# Shaping a minibinder against a clostridial nucleotidyltransferase domain protein

Target, a nucleotidyltransferase domain protein from Clostridia: MERINRVKGWLDFANKDISCAKHLLGMRPVPLEIVCYHSEQAAEEALKGYLLYQNVEPSQTQDLERLCSMCLKFDKAFEGLMGPWERLARYGEPIYPFEMQISNNDMKTAIADADRVMAFVLQRLQLAEEITHKDDEQKEQQENAAGQQLT

Starting binder, 71 residues: SDKEELILIAKYQAQFLRKLLDKAKNGPKEYKDKILKYAEQMKDYAKEQLGEEDFEKVKELFDDVIEAIKS

This is the structural model for those sequences.
Amino acid sequence: MERINRVKGWLDFANKDISCAKHLLGMRPVPLEIVCYHSEQAAEEALKGYLLYQNVEPSQTQDLERLCSMCLKFDKAFEGLMGPWERLARYGEPIYPFEMQISNNDMKTAIADADRVMAFVLQRLQLAEEITHKDDEQKEQQENAAGQQLT
Amino acid sequence: SDKEELILIAKYQAQFLRKLLDKAKNGPKEYKDKILKYAEQMKDYAKEQLGEEDFEKVKELFDDVIEAIKS
């Protein structure tokens, strides 16, 4: 249960980053580079949550490419995220200072890619949790709570 | 609440500005000027979204990073 609480902590960070990215769309001018950075961070954090669920401790130095390759070792379905990961990877370091030419379309794609990564991770975690709860019900009468408490 | 989420977003933005400053410390002064302009825009946006009372909860974070950029 401590590990599941930590997994939900990573997913909470991911949700906060994508919320920040979307919130900044109201700025004028829209800070395209910063929106993309937060989108990439959300993807990293979601993947870290997935890896922790699989009992792999994420590290601060792991970039999006490394996280992606680790997730593939657990679930081949992550191959479907290769496009999103490749596009997001360049945003992982804060852009110094606004050197990248980022179009509005690039920014919109980054948000969509992050949303897709988040949704996919949540789907795969839900499937894994359902299998675990089914096995636990067969062995024990212990309550299988649907989710961790986020605090 | 919406206000708690906005406060969290403002804190994340101040943290991001410090990352930008760290990258800019070894660069030309013009990069610091661009970061400063952005930091002031983010501060103004945060104030607009939060209102004066709630913005006071994060104002020091923005002022501290802006002062660091200017130094």
């Amino acid at each position: 249960m401590e590990r599941i609480n930590r997994v939900k902590g990573w997913l909470d960070f991911a949700n906060k980053d994508i919320s920040c990215a979307k919130h900044l769309l109201g700025m004028r001018p829209v800070p395209l580079e910063i929106v993309c950075y937060h989108s990439e961070q959300a993807a990293e954090e979601a993947l870290k949550g997935y890896l922790l669920y699989q009992n792999v401790e994420p590290s601060q130095t792991q970039d999006l490419e490394r996280l992606c390759s680790m997730c593939l070792k657990f679930d081949k379905a992550f191959e479907g995220l290769m496009g999103p990961w490749e596009r997001l990877a360049r945003y992982g370091e804060p852009i110094y200072p606004f050197e990248m030419q980022i179009s509005n379309n690039d920014m919109k794609t980054a948000i969509a890619d992050a949303d897709r990564v988040m949704a996919f991770v949540l789907q795969r975690l839900q499937l894994a949790e359902e299998i675990t709860h089914k096995d636990d019900e067969q062995k024990e009468q212990q309550e299988n709570a649907a989710g961790q408490q986020l605090t | 609440s919406d206000k708690e989420e906005l406060i969290l977003i403002a804190k994340y933005q101040a943290q991001f500005l410090r990352k930008l400053l760290d990258k800019a410390k070894n660069g030309p002064k013009e990069y610091k000027d661009k970061i400063l302009k952005y930091a002031e825009q983010m501060k103004d946006y945060a104030k607009e979204q939060l209102g004066e009372e709630d913005f006071e909860k994060v104002k020091e974070l923005f002022d501290d990073v802006i002062e660091a950029i200017k130094s």

The site combines helical target residues, including C20, H23, L24, I34, Y37 and H38, with loops around M27 and from E93 to E99. The binder faces it with helix 1 (contacts from L8 to K23) and helix 2 (Y31 to Q49).

All structures and outcomes here are computed, and none is confirmed by experiment. Each step mutates the reference, the best binder so far.

## Step 1

Do Y to L at position 31 and Y to F at position 38 weaken the binder?

Prediction: No, binding is about unchanged. L31 trades the target's Y96 for I95 and F98. F38 keeps target P31 and I34 and adds M27, so neither tyrosine hydroxyl seems essential.

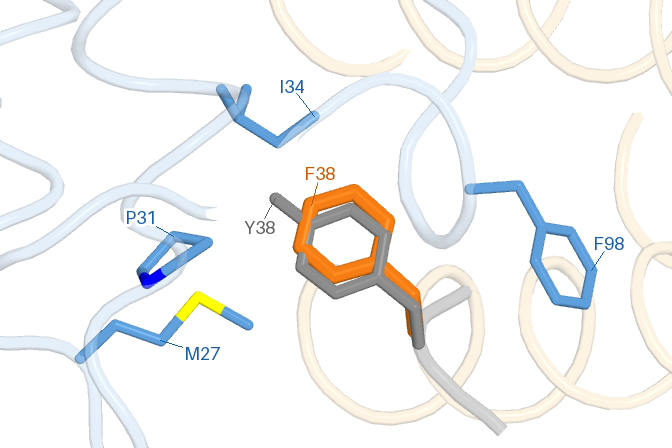
Y to F at position 38 near target M27, P31 and I34, with the old side chain gray, the new orange and the target blue. Throughout, dashed lines are the polar contacts of just the one model drawn; the text follows the consensus of the predictions, so the two can differ.

## Step 2

How would Y to L at position 12 and Q to H at position 49 change the interaction?

Prediction: They likely wouldn't change it. L12 still meets the target's K16. H49 drifts off target H23, but binder L6 and Y45 make new contacts there, perhaps compensating.

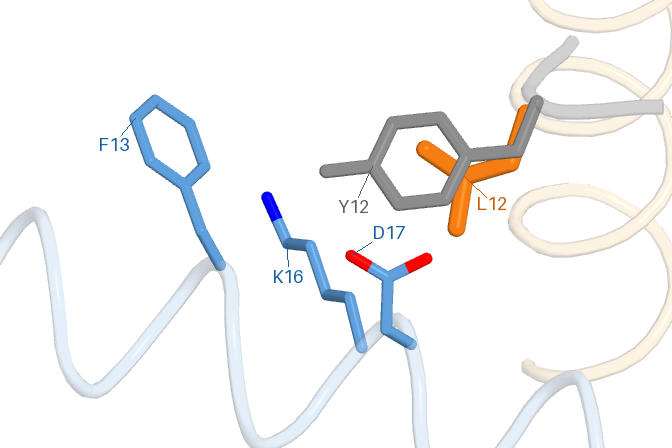
Y to L at position 12, with target F13, K16 and D17.

## Step 3

Can you tell whether I to R at position 9 and K to L at position 19 improve or worsen binding?

Prediction: They worsen it greatly. No reliable pose emerges, so only the old contacts offer clues. A charged arginine may suit I9's spot against target C20 and H23 poorly, and leucine cannot make K19's hydrogen bond to target Y37.

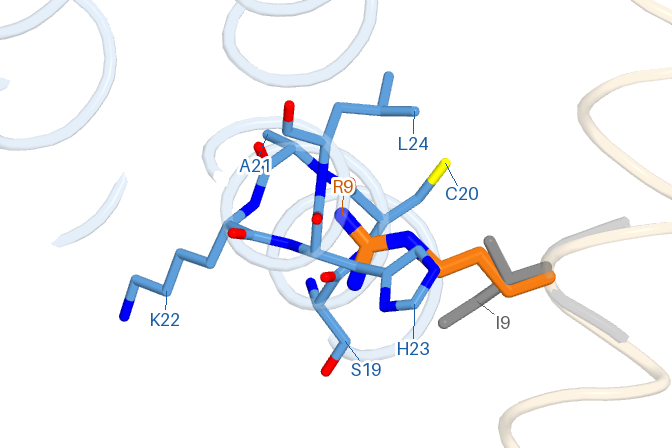
I to R at position 9, overlaid on the earlier pose near target C20, H23 and L24.

## Step 4

Is there any binding penalty from F to I at position 16 and K to A at position 19?

Prediction: None, and no bonus either. I16 stays in the hydrophobic center, against target Y37 and H38. A19 only grazes Y37, so the lysine's hydrogen bond looks dispensable, though a new one from binder Y12 to target E45 may offset its loss.

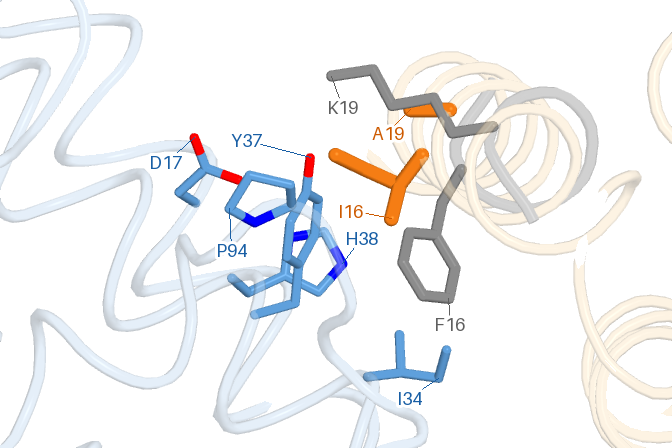
F to I at position 16 and K to A at position 19, with target I34, Y37, H38 and P94.

## Step 5

Do Y to M at position 31 and K to Q at position 34 help or hurt?

Prediction: Neither. Flexible M31 spreads over target I95, Y96 and F98, and Q34 settles against F98. More contact with this loop does not automatically pay.

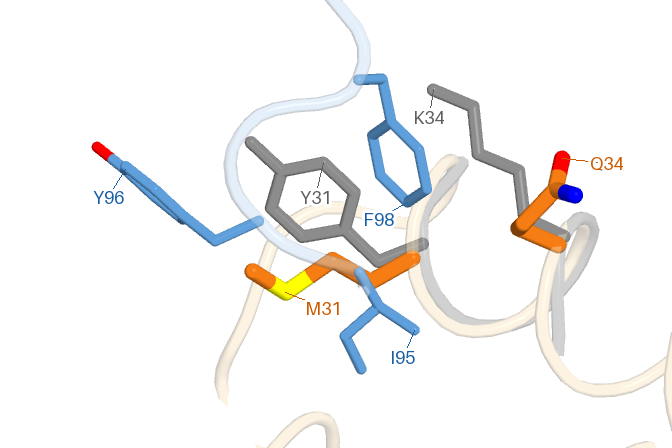
Y to M at position 31 and K to Q at position 34 near target I95, Y96 and F98, with the old binder overlaid on the new pose.

## Step 6

Do Q to H at position 13 and Q to T at position 49 enhance affinity over the reference?

Prediction: No, it is comparable. H13 keeps target C20 and L24 but loses the hydrogen bond to H38, while T49 still touches target H23. The starting design remains the reference.

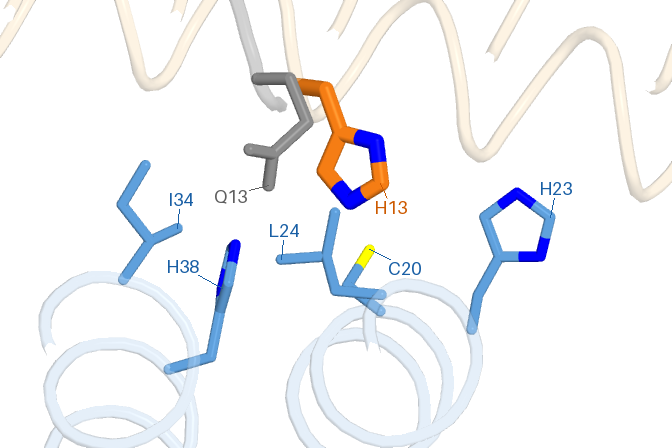
Q to H at position 13, with target C20, H23, L24 and H38.

## Step 7

Do Y to M at position 38 and Y to S at position 45 weaken the binder?

Prediction: Yes, drastically. The complex cannot be placed with confidence. Binder Y38 covers target P31 and I34, while Y45 lies across H23, G26 and M27 and hydrogen-bonds to the H23 backbone. Serine is probably too short for that job, though either mutation could be responsible.

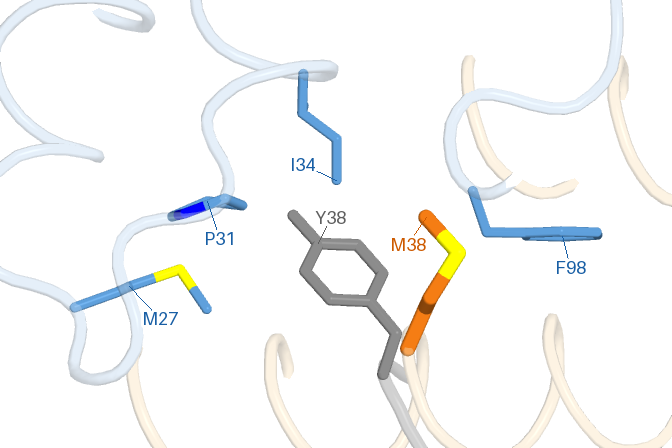
Y to M at position 38, with target M27, P31 and I34.

## Step 8

How would K to P at position 19 and K to T at position 34 change the interaction?

Prediction: They would weaken it. Neither new residue holds a lasting contact. Alanine at 19 also gives up the bond to target Y37 without harm, so proline's tendency to disrupt helices is a likelier cause.

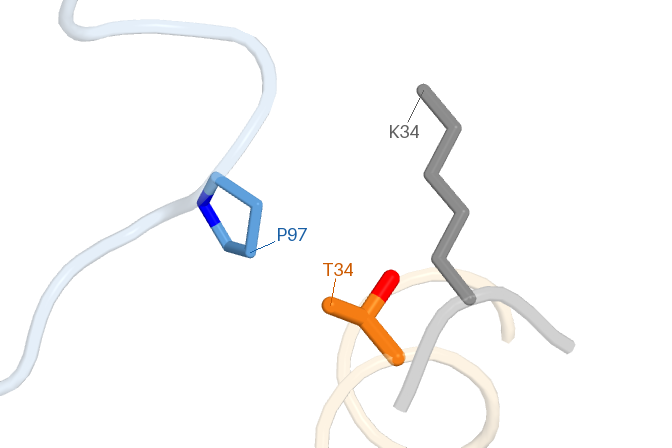
K to T at position 34, with target P97.

## Step 9

Do Q to K at position 13 and F to Q at position 16 improve or worsen binding?

Prediction: They worsen it severely. The pose becomes uncertain. Plausibly, a charge beside target C20 and L24 and a polar amide against I34 and Y37 are both costly to bury.

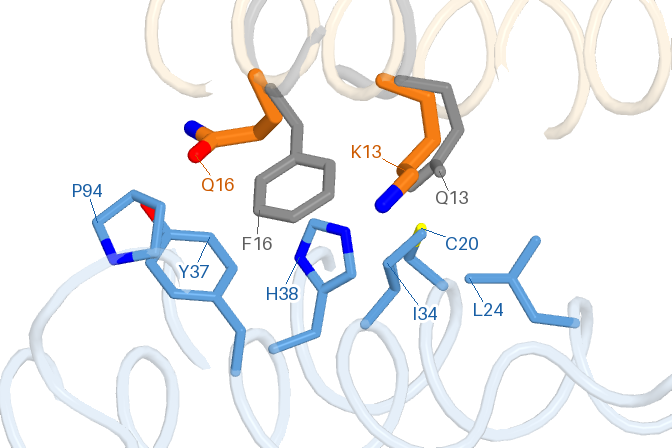
Q to K at position 13 and F to Q at position 16, overlaid on the earlier pose near target C20, L24, I34 and Y37.

## Step 10

Any penalty from L to I at position 20 and Y to H at position 31?

Prediction: None; they bring a bonus. I20 leaves target P94 for a hydrophobic cluster of I34, Y37 and F98. H31 moves from target Y96 to I95, F98 and E99, where a polar ring may suit the glutamate. The pair shares the credit, and this variant becomes the reference.

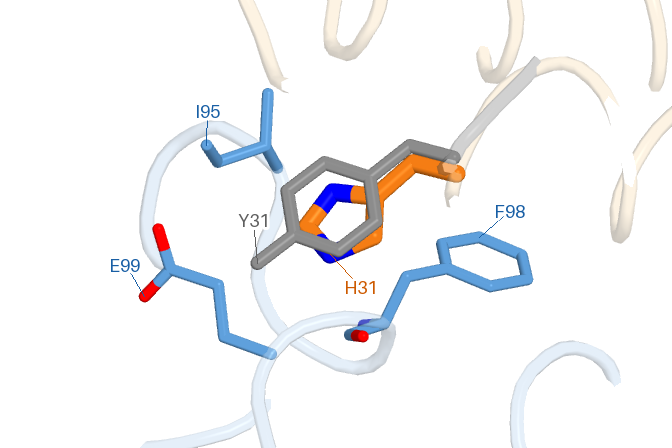
Y to H at position 31 near target I95, F98 and E99, with the old binder overlaid on the new pose.

## Step 11

Do Q to M at position 13 and I to L at position 35 help or hurt?

Prediction: They hurt badly. M13 shifts from target C20 to L24, L35 scarcely reaches target F98, and binder I20 loses target I34. The binder may be sitting less snugly overall.

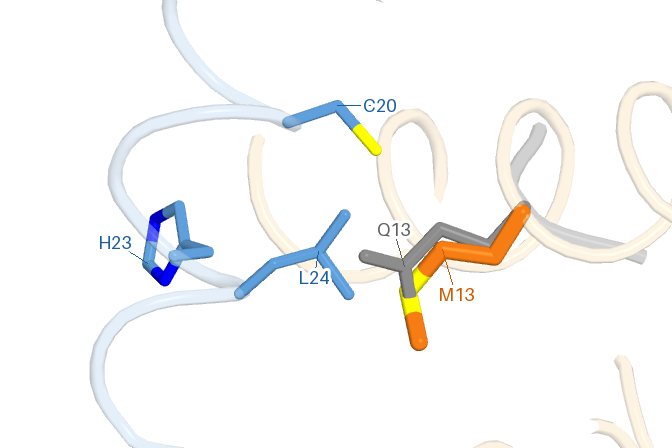
Q to M at position 13, with target C20, H23 and L24.

## Step 12

Do Q to L at position 13 and K to Q at position 23 enhance affinity?

Prediction: No, it is diminished. L13 touches target C20 and L24 but offers no polar group. In the reference, K23 hydrogen-bonds to the backbone of target G92 and E93; the shorter Q23 merely brushes P94, probably releasing that loop.

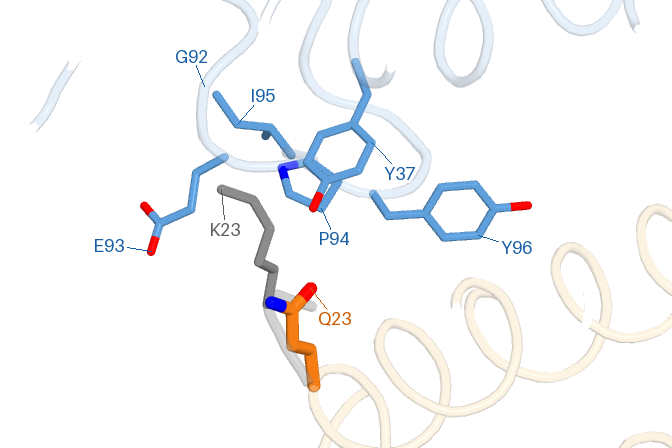
K to Q at position 23, with target Y37, G92, E93 and P94.

## Step 13

Do Y to M at position 12 and Y to K at position 45 weaken the binder?

Prediction: Yes, they do. M12 keeps target K16, D17 and C20 but loses the hydrogen bond to D17. K45 hardly reaches target G26 and abandons H23 and M27. Both variants lacking Y45 decline, suggesting that its ring and hydroxyl matter.

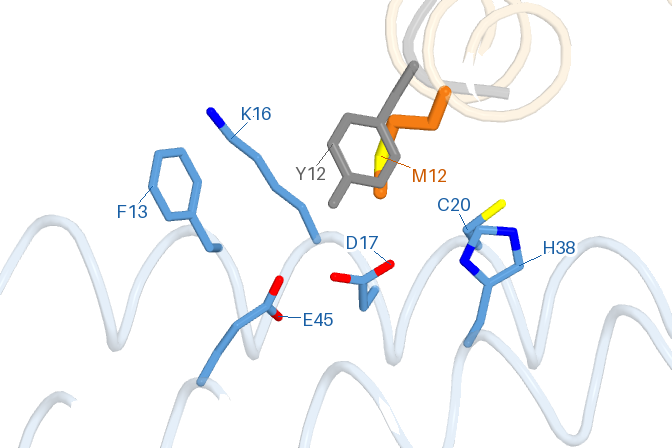
Y to M at position 12, with target K16, D17 and C20.

## Step 14

How would Q to M at position 13 and M to F at position 42 change the interaction?

Prediction: They would weaken it sharply. F42 retains target L24 and M27, while M13 again leaves target C20 and binder I20 again loses target I34. The repetition casts suspicion on methionine at 13 without isolating it.

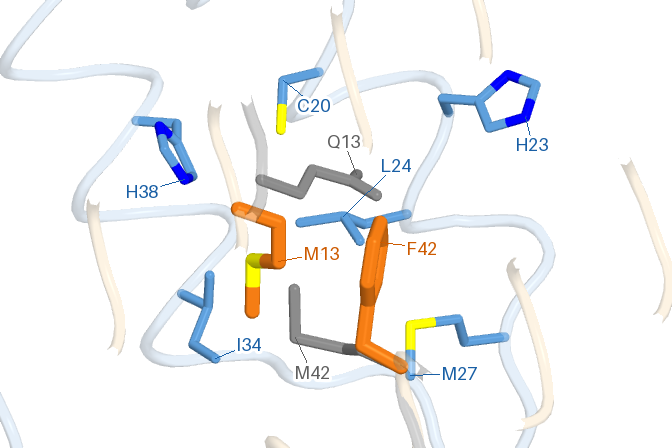
M to F at position 42 and Q to M at position 13, with target C20, L24, M27 and I34.

## Step 15

Do I to L at position 35 and Y to I at position 38 improve or worsen binding?

Prediction: They improve it. Yet L35 only skims target F98, and I38 keeps just I34, giving up tyrosine's hydrogen bond to target E33. These losses don't explain the gain. A smaller residue at 38 may let the binder reseat, since its Q13 regains target L24 and H38 and its I20 reaches target P97. This is the new reference.

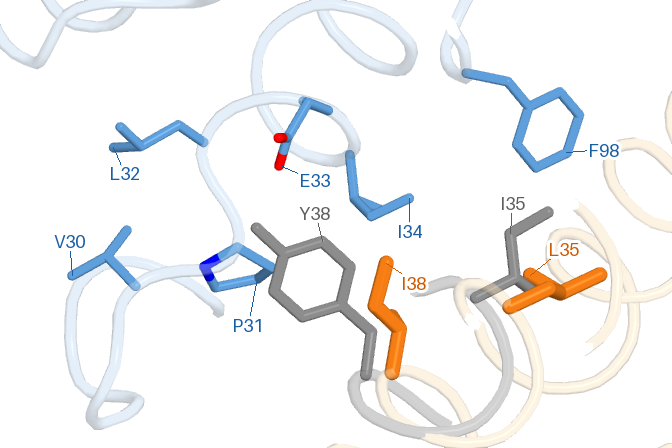
Y to I at position 38 and I to L at position 35, with target P31, E33, I34 and F98.

## Step 16

Any penalty from I to R at position 9 and F to Y at position 16?

Prediction: Yes, a large one. R9 spreads across target S19, C20 and H23. Y16 hydrogen-bonds to target D17 but leaves I34, and the binder's bonds from Q13 to target H38 and from K19 to target Q41 vanish. Added polarity may displace better interactions.

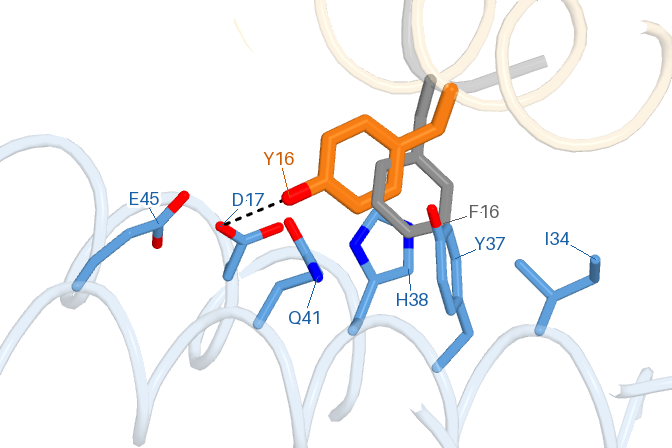
F to Y at position 16, with target D17, I34, Y37, H38 and Q41.

## Step 17

Do L to T at position 8 and Q to H at position 13 help or hurt?

Prediction: They hurt. Position 8 has no stable contact before or after. H13 keeps target C20 and L24, but nothing replaces the hydrogen bond to H38. That loss is tolerated in step 6, so threonine's modest helix propensity may contribute.

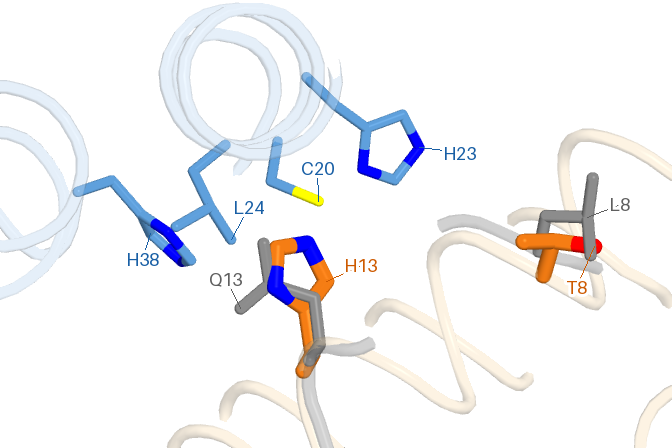
Q to H at position 13 and L to T at position 8, with target C20, H23, L24 and H38.

## Step 18

Do Q to H at position 13 and M to I at position 42 enhance affinity?

Prediction: Yes, it is enhanced. This time H13 hydrogen-bonds to target H23 while keeping C20 and L24. I42 holds target L24 and M27, and binder Q41 also reaches M27. Histidine's mixed results suggest that it depends on its neighbors, here perhaps the compact isoleucine. Both mutations are kept.

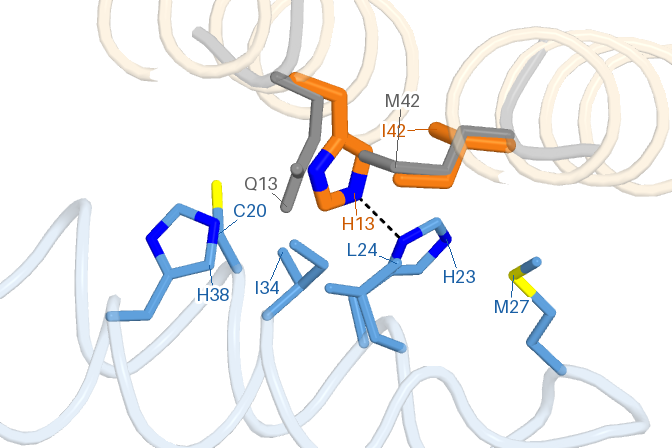
Q to H at position 13 and M to I at position 42, with target C20, H23, L24 and M27.

## What this target wants

The best design combines steps 10, 15 and 18 and is predicted to bind far better than the start, with a confidently modelled interface.

Final binder: SDKEELILIAKYHAQFLRKILDKAKNGPKEHKDKLLKIAEQIKDYAKEQLGEEDFEKVKELFDDVIEAIKS

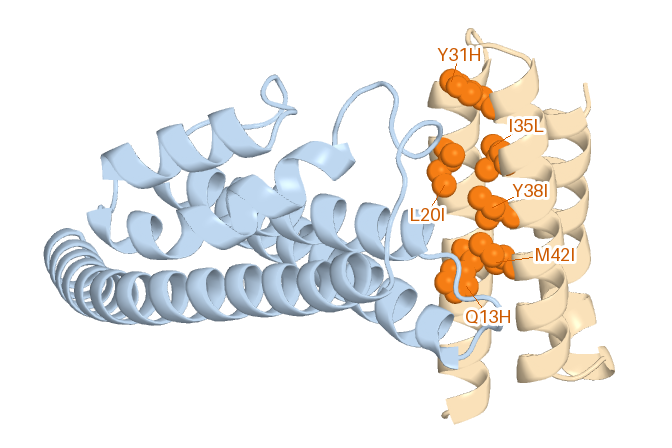
The final complex, with the target pale blue, the binder pale orange and the mutated side chains as orange spheres.

The predictions favor a hydrophobic center: binder F16 against target I34, Y37 and H38, I20 against target Y37, P97 and F98, and compact isoleucines at 38 and 42 against target I34, L24 and M27. Binder I9 adds nonpolar contact with target C20 and H23.

Around that center, they favor side chains that both pack and hydrogen-bond: binder Y12 to target D17, H13 (or glutamine) near target H23 and H38, K23 to the loop backbone at target E93, H31 to target E99, and Y45 to the backbone of target H23.

They disfavor variants with arginine at binder position 9, methionine, leucine or lysine at 13, glutamine or tyrosine at 16, proline at 19, glutamine at 23, or serine or lysine at 45. Every mutation is tested in a pair, so each of these preferences remains an inference.